Designing a nanobody against immunity protein Imm1

The target, immunity protein Imm1 from Pseudomonadota: MPHVIQMTLDDRLLDISAPGPWARALDLMQSTSRFELWVSVPDGPSMCMLRNGESAWLMYLREPGDSGFRSVGDTHRPGVEVFTLGNGQVDEYPRAWCIDLAQCLQALVDFRDRNGARPESITWCES

The starting nanobody, numbered sequentially along its chain: DVQLVESGGGLVQPGGSLRLSCAASESISSFPFVAWYRQGPGEQRELVAVIDVFGYAKYADSVKGRFTISRDNAKNMVYLLMSNLRPEDTAVYYCNRQHFGPWGQGTQVTVSS

Folding the sequences together gives this model.
């Protein structure tokens, strides 16, 4: 069966079914300064990107119910960064988890291109 | 402020059935996962069932075949239909948008003759 990946930005389902819509979805992600983004494989892996301005971090799940993996950034960075989730909830996460937006973009592309495989360009820590 | 509220628990005899409800104050269509957990006396909270945005569900081995999770995005509800209940299913049951957000008060299920 063909693999169908779904992408949401907060409460908005984005069309990623063809190259044009995919490019526009990535453009929207890059131009939106604050969000909770998910890419999900049915009954399979998913990946979350939380963004607040220039700060972002990734979470990868192997399947529904997985405890998951989180991105590893600069482990020497102290403190927390504030993120607003798609439903308006405000959470704090370590700055040490945050990585470059370019890394996040590449991870999203890799996730889609490799049918939900965990992006190898990211350093991960099991949650 | 978004909240998931559990209800539908109660006292039931072994072999009985209950349906738990998880009500959201806002749309759940953006939740990629909603899960039910349970915590028995003196135990750690354990995952019972999870449903993804596509409607695919996974279950803990101990409840597979007896419990069914479902979601109704239009009503902002997630359900856990529990059948053939056993004393070891006695626990406080919680729903959560997995990985994020606070835990609710839960709903008590007690299976006793």
């Amino acid at each position: 069966m063909p693999h169908v990946i779904q992408m949401t930005l907060d409460d908005r389902l984005l069309d990623i079914s063809a190259p044009g819509p995919w490019a526009r979805a990535l453009d929207l992600m890059q131009s939106t300064s604050r969000f909770e983004l998910w890419v999900s494989v049915p009954d399979g892996p998913s990946m979350c990107m939380l963004r607040n301005g220039e700060s972002a971090w990734l979470m990868y799940l192997r399947e529904p119910g997985d405890s998951g993996f989180r991105s590893v950034g600069d482990t020497h960075r102290p403190g927390v960064e504030v993120f607003t989730l798609g439903n308006g909830q405000v959470d704090e996460y370590p700055r040490a988890w945050c990585i470059d937006l370019a890394q996040c973009l590449q991870a999203l592309v890799d996730f889609r291109d490799r049918n939900g495989a965990r992006p190898e360009s990211i350093t991960w820590c099991e949650s | 402020d978004v909240q998931l509220v559990e209800s539908g628990g109660g006292l039931v005899q072994p072999g009985g059935s209950l349906r738990l409800s998880c009500a959201a104050s806002e749309s759940i269509s953006s939740f990629p996962f909603v899960a039910w957990y349970r915590q028995g006396p003196g135990e750690q909270r354990e995952l019972v069932a999870v449903i993804d945005v596509f409607g695919y569900a996974k279950y803990a081995d101990s409840v597979k075949g007896r419990f069914t999770i479902s979601r109704d995005n239009a009503k902002n509800m997630v359900y856990l239909l529990m059948s053939n209940l056993r004393p070891e299913d006695t626990a406080v049951y919680y729903c959560n948008r997995q990985h994020f957000g606070p835990w609710g008060q839960g709903t008590q299920v007690t299976v006793s003759s």

All structures and binding effects here are computed, and however believable, none has been measured.

1. Problem: What follows from swapping the binder's F to I at position 31 and F to Y at position 100? Solution: A large predicted loss, with no reliable pose. In the parent sequence, F31 in CDR1 touches target N87, and F100 in CDR3 sits among target W38, C48, L50, M59, L85 and Y93. A hydroxyl may suit that greasy pocket poorly, though either swap could be responsible.

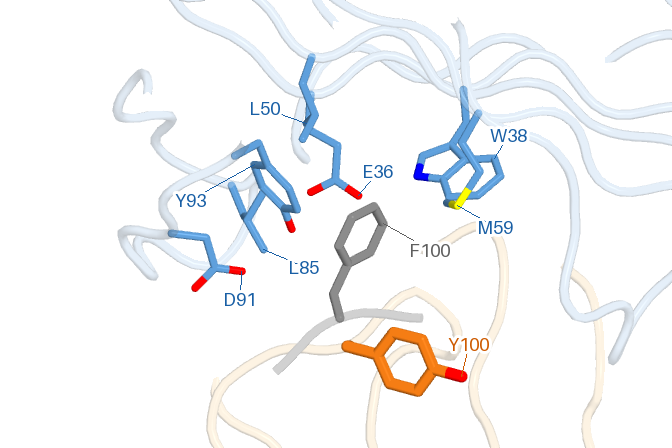
F to Y at position 100 near target W38, L50, M59 and Y93, with the old side chain gray, the new one orange and target residues blue. These views use one predicted model apiece and draw its polar contacts as dashes; a bond that most other predictions lack is treated as absent in the text.

2. Problem: How does a variant with S to Y at position 30 and D to R at position 52 fare? Solution: It is a far poorer predicted binder and cannot be placed with confidence. Binder S30 lies against target D11, while D52 in CDR2 hydrogen-bonds to the backbone of target D43. Both replacements are bulkier, and arginine reverses the charge, so crowding or a lost bond could be the cause.

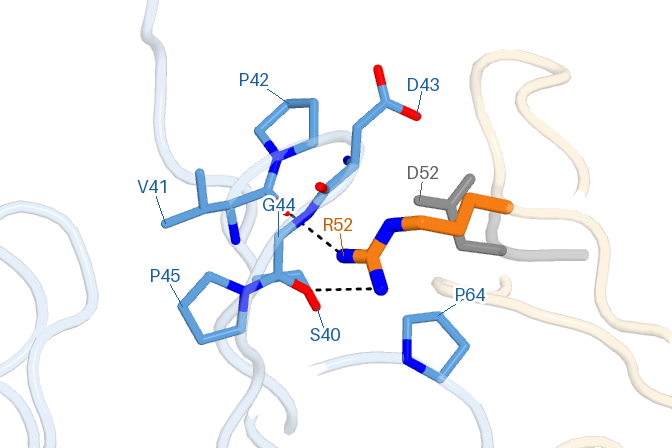
D to R at position 52, near target P42, D43 and P64.

3. Problem: What about F to L at position 33 with P to A at position 102? Solution: A predicted gain, making this the parent sequence. Binder F33 touches target W38, S46, L61 and P64, whereas leucine keeps only P64. Position 102 in CDR3 only grazes target Q89 either way. Binder Q98 adds a hydrogen bond to the backbone of target D66, and framework V2 leaves target N87. The smaller leucine may let the loops settle, but the contacts give no clear explanation.

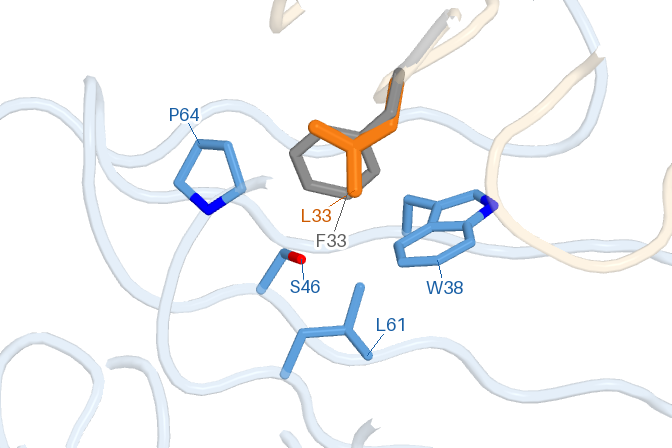
F to L at position 33, beside target W38, S46, L61 and P64.

4. Problem: What is the effect of D to H at position 52 and Q to Y at position 98? Solution: The modelled interaction gets much weaker, and the pose becomes uncertain. Binder D52 bonds to the backbone of target D43 and touches P64, while binder Q98 bonds to the backbone of target G65 and D66. Rings may fit badly so close to these loops.

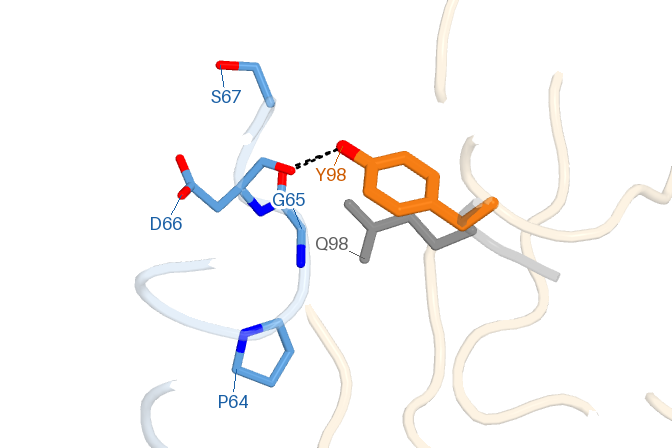
Q to Y at position 98, near target G65 and D66.

5. Problem: Suppose CDR2 takes F to K at position 54 and Y to K at position 56. What happens? Solution: The pair is expected to hurt badly, and no dependable pose emerges. Binder F54 covers target Q6, S40, V41 and P42, and binder Y56 rests on target P42 and D43. Despite the acidic D43, flexible lysines probably cannot replace those flat packing surfaces.

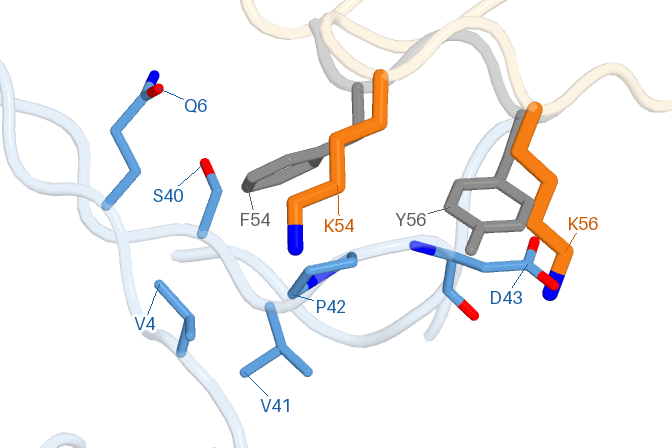
F to K at position 54 and Y to K at position 56, laid onto the earlier design's pose near target Q6, P42 and D43.

6. Problem: How do F to L at position 54 and K to N at position 58 compare with the parent sequence? Solution: The variant is far inferior by the score, with its placement unresolved. Leucine stays hydrophobic but offers less surface to target Q6 and S40 through P42. Binder K58 touches target P64 and forms a salt bridge with target D43, which neutral asparagine cannot do. Either change may matter.

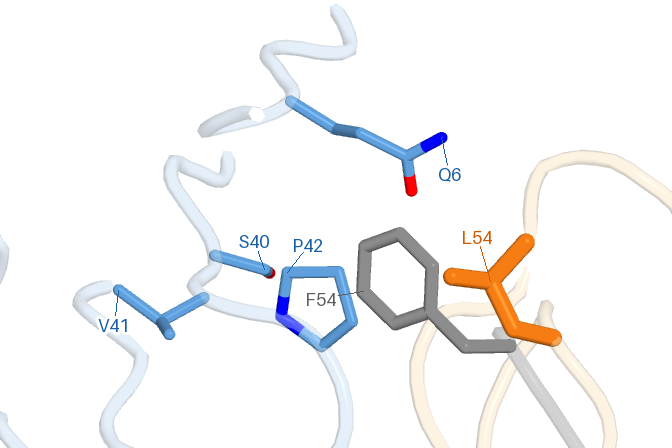
F to L at position 54, near target Q6, S40, V41 and P42.

7. Problem: What comes of P to F at position 32 and F to Y at position 54? Solution: The modelled interaction gets stronger, and both swaps are kept. Binder P32 touches only target W38, while phenylalanine also reaches S40 and S46. The ring at position 54 keeps target Q6 but trades S40, V41 and P42 for T8 and L13. Binder S30 gains a hydrogen bond to target N87's backbone, although binder D52 and Q98 each lose one to the target. The two rings plausibly cover the target's strands better together.

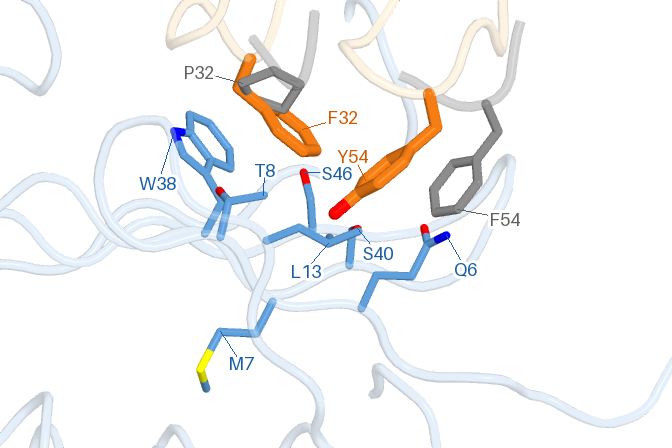
P to F at position 32 and F to Y at position 54, with target Q6, T8, L13, W38, S40 and S46.

8. Problem: Where do S to D at position 30 and Y to L at position 56 leave the design? Solution: With a large predicted loss. Aspartate keeps serine's bond to target N87 but lies against target D10 and D11, where like charges probably repel. Leucine retains target D43 but loses the tyrosine's contact with P42. Binder F100 also loses its backbone hydrogen bond to target Q89.

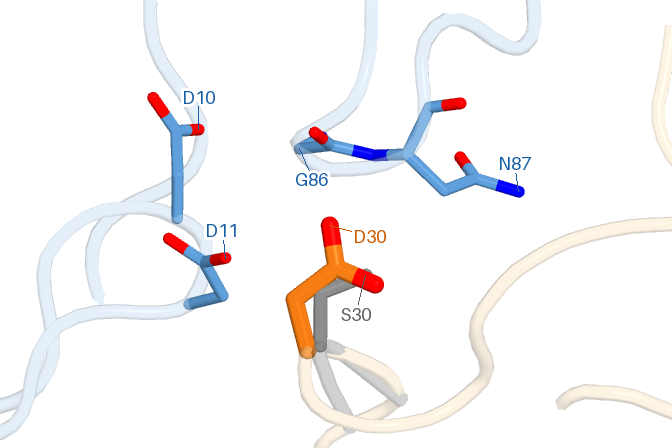
S to D at position 30, among target D10, D11, G86 and N87.

9. Problem: How does the binder respond to L to N at position 33 and V to I at position 50? Solution: It is a poorer predicted binder. Polar asparagine gives up leucine's contact with target P64 and only brushes L61. In CDR2, isoleucine keeps target P64 but loses valine's contact with G65, as does the binder's framework L47. The fit around this target loop seems to loosen.

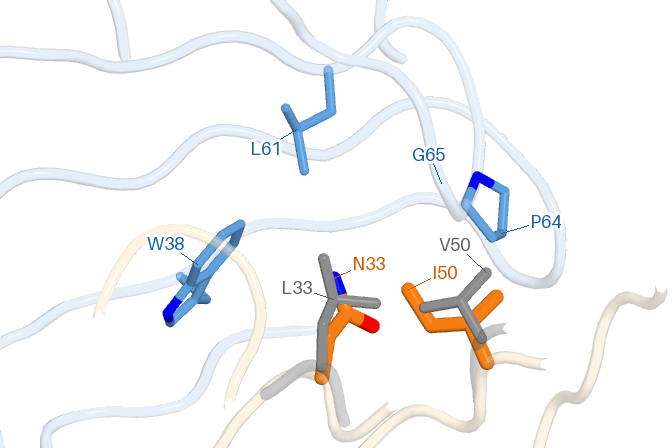
L to N at position 33 and V to I at position 50, near target L61, P64 and G65.

10. Problem: What results from E to L at position 26 and F to I at position 100? Solution: The modelled interaction weakens sharply. Position 26 in CDR1 hardly meets the target with either residue. Binder F100 packs against target C48, L50, M59, L85 and Y93, but isoleucine keeps only M59, and the backbone bond to target Q89 disappears. Binder R97 also loses target L85 and N87. An underfilled pocket is the likeliest reason.

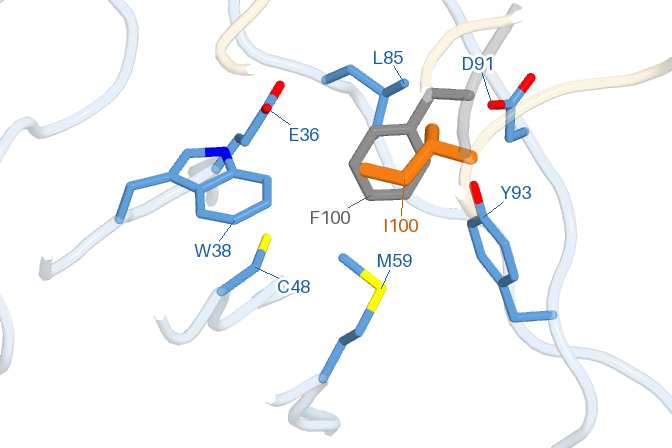
F to I at position 100, near target C48, M59, L85 and Y93.

11. Problem: What do F to W at position 32 and Q to H at position 98 do? Solution: They are expected to hurt greatly, leaving no trustworthy pose. Tryptophan may be too large for binder F32's place against target W38, S40 and S46. Histidine may be unable to reproduce binder Q98's bond to the backbone of target G65.

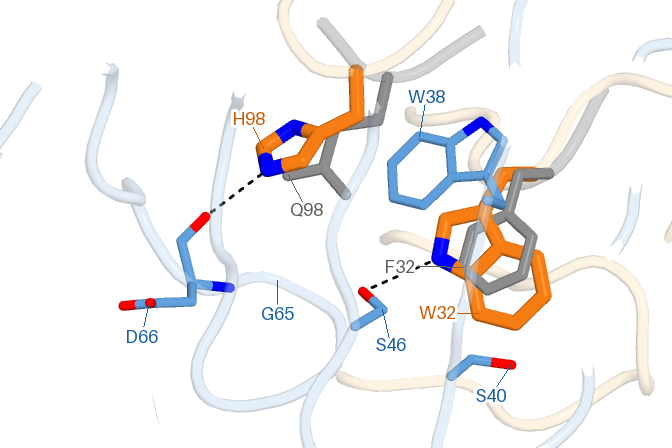
F to W at position 32 and Q to H at position 98, near target W38, S40, S46 and G65.

12. Problem: What if F to W at position 32 comes with S to G at position 30? Solution: This variant is much inferior by the score. Tryptophan keeps the same three target partners, but glycine loses serine's contact with target G86 and bond to N87, and scarcely reaches D11. Binder Y54 gains hydrogen bonds to target Q6 and S40 while leaving L13. Those new bonds apparently do not compensate, and neither swap can be singled out.

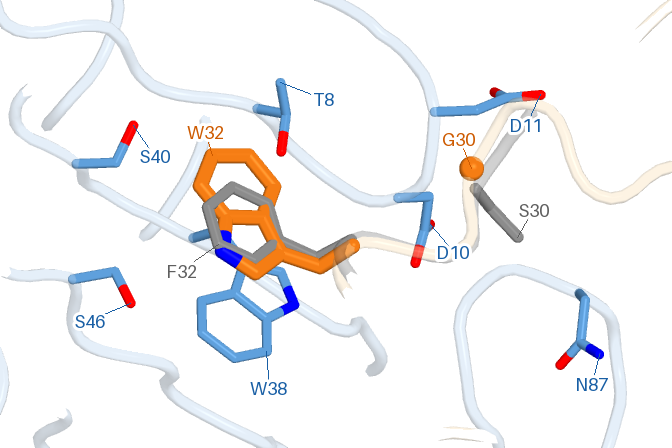
F to W at position 32 and S to G at position 30, with target D11, W38, S40, S46 and N87.

13. Problem: How does the design fare with D to W at position 52 and H to M at position 99? Solution: The predicted loss is large, and the binder finds no settled position. Binder D52 by now has no steady target contact, though tryptophan could crowd its own loop. Binder H99 packs against target M59, L61 and S67 and bonds to D66's backbone. Methionine is greasy but lacks histidine's polar ring.

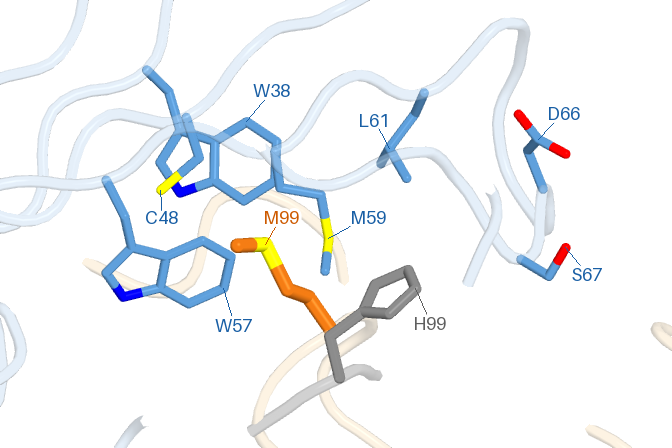
H to M at position 99, near target M59, L61, D66 and S67.

14. Problem: What follows from A to L at position 57 and R to E at position 97? Solution: A far poorer predicted binder, without a convincing pose. Binder A57 is only marginally in touch with target D43. Binder R97 in CDR3, however, forms a salt bridge with target E36, touches L85 and hydrogen-bonds to N87. Glutamate would face another acid, which probably explains much of the loss.

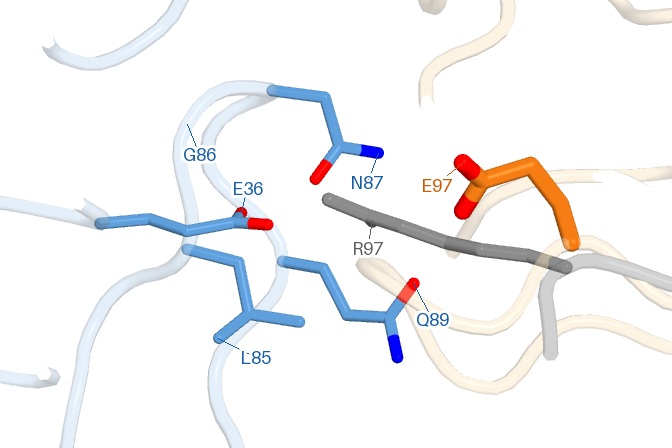
R to E at position 97, laid onto the earlier design's pose near target E36, L85 and N87.

15. Problem: What is the effect of S to Y at position 29 and V to I at position 53? Solution: The variant is superior by the score and becomes the parent sequence. In CDR1, tyrosine packs against target D11, which serine barely reaches. In CDR2, isoleucine meets target L13, where valine has no steady contact. Binder S30 adds packing on target N87, while binder R97 leaves target L85. Both larger side chains plausibly extend the edge of the interface.

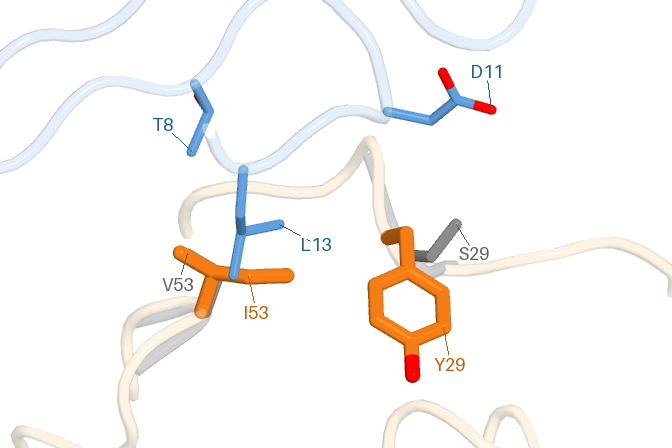
S to Y at position 29 and V to I at position 53, with target T8, D11 and L13.

16. Problem: What happens with F to K at position 32 and H to T at position 99? Solution: The modelled interaction becomes far weaker, and its geometry is left in doubt. Lysine puts a charge where binder F32 meets target W38, S40 and S46. Threonine is probably too short to span target M59, L61 and S67 as histidine does.

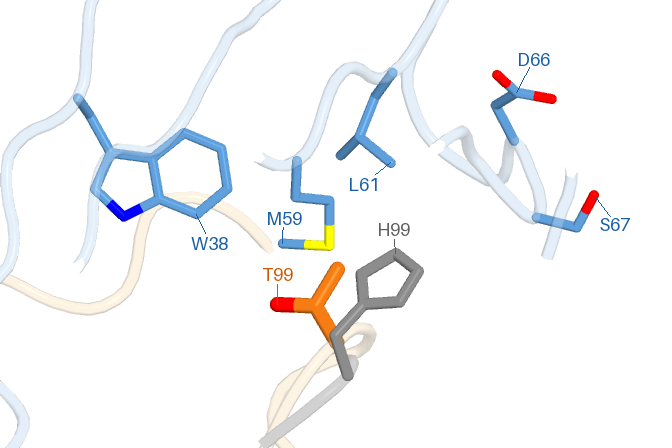
H to T at position 99, near target M59, L61, D66 and S67.

17. Problem: How do F to Y at position 32 and L to F at position 33 perform? Solution: They bring a large predicted loss. Tyrosine keeps target W38, adds T8 and hydrogen-bonds to S40, but leaves S46. Phenylalanine adds target W38 and L61 to leucine's P64. Meanwhile binder Y29 loses target D11, and binder V50 loses target G65. Two adjacent rings may shift the loop, though the contacts alone do not explain so large a drop.

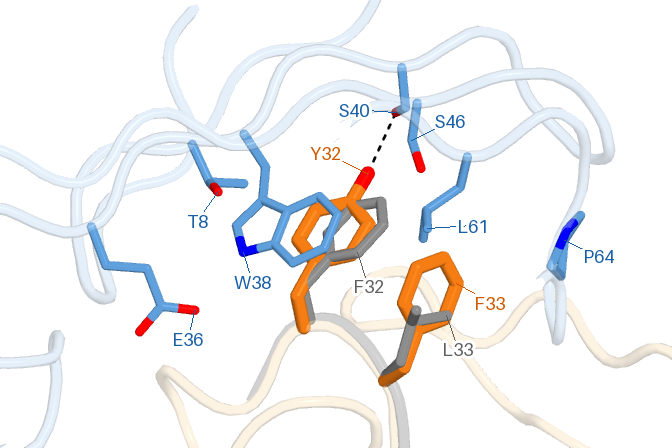
F to Y at position 32 and L to F at position 33, with target T8, W38, S40, L61 and P64.

The best design is variant 15, which also carries the swaps from variants 3 and 7. It is a far better predicted binder than the start, with a confidently modelled interface: DVQLVESGGGLVQPGGSLRLSCAASESIYSFFLVAWYRQGPGEQRELVAVIDIYGYAKYADSVKGRFTISRDNAKNMVYLLMSNLRPEDTAVYYCNRQHFGAWGQGTQVTVSS

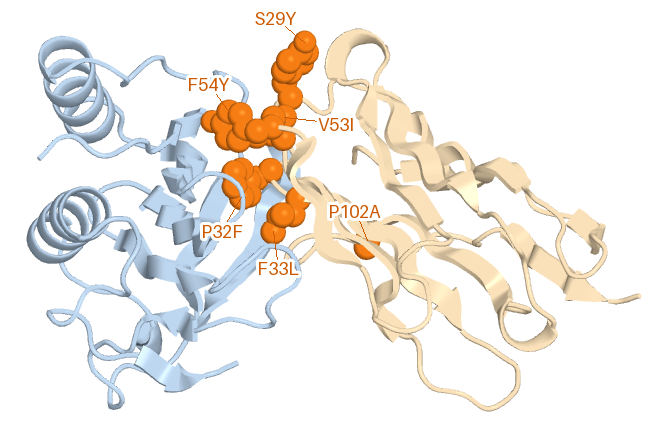
The whole final complex, with the target pale blue, the binder pale orange and side chains that differ from the start as orange spheres.

Every swap came paired with another, so preferences at single positions are inferences. In the binder's CDR3, the predictions favor F100 filling the hydrophobic pocket of target C48, L50, M59, L85 and Y93. They also favor positive R97 opposite target E36, with Q98 and H99 hydrogen-bonding to the target backbone at G65 and D66.

In CDR1, they favor Y29 against target D11, a small neutral S30 near target N87, F32 on target W38, and a medium hydrophobic L33 at target P64. In CDR2, they favor V50 by target P64 and G65, I53 and aromatic Y54 around target L13, and Y56 with positive K58 at target D43.

The predictions argue against acids at binder positions 30 and 97, lysine in place of the interface rings, and bulky residues at 52 or rings at 98. They also disfavor replacing F32, H99 or F100, even with a chemically similar residue.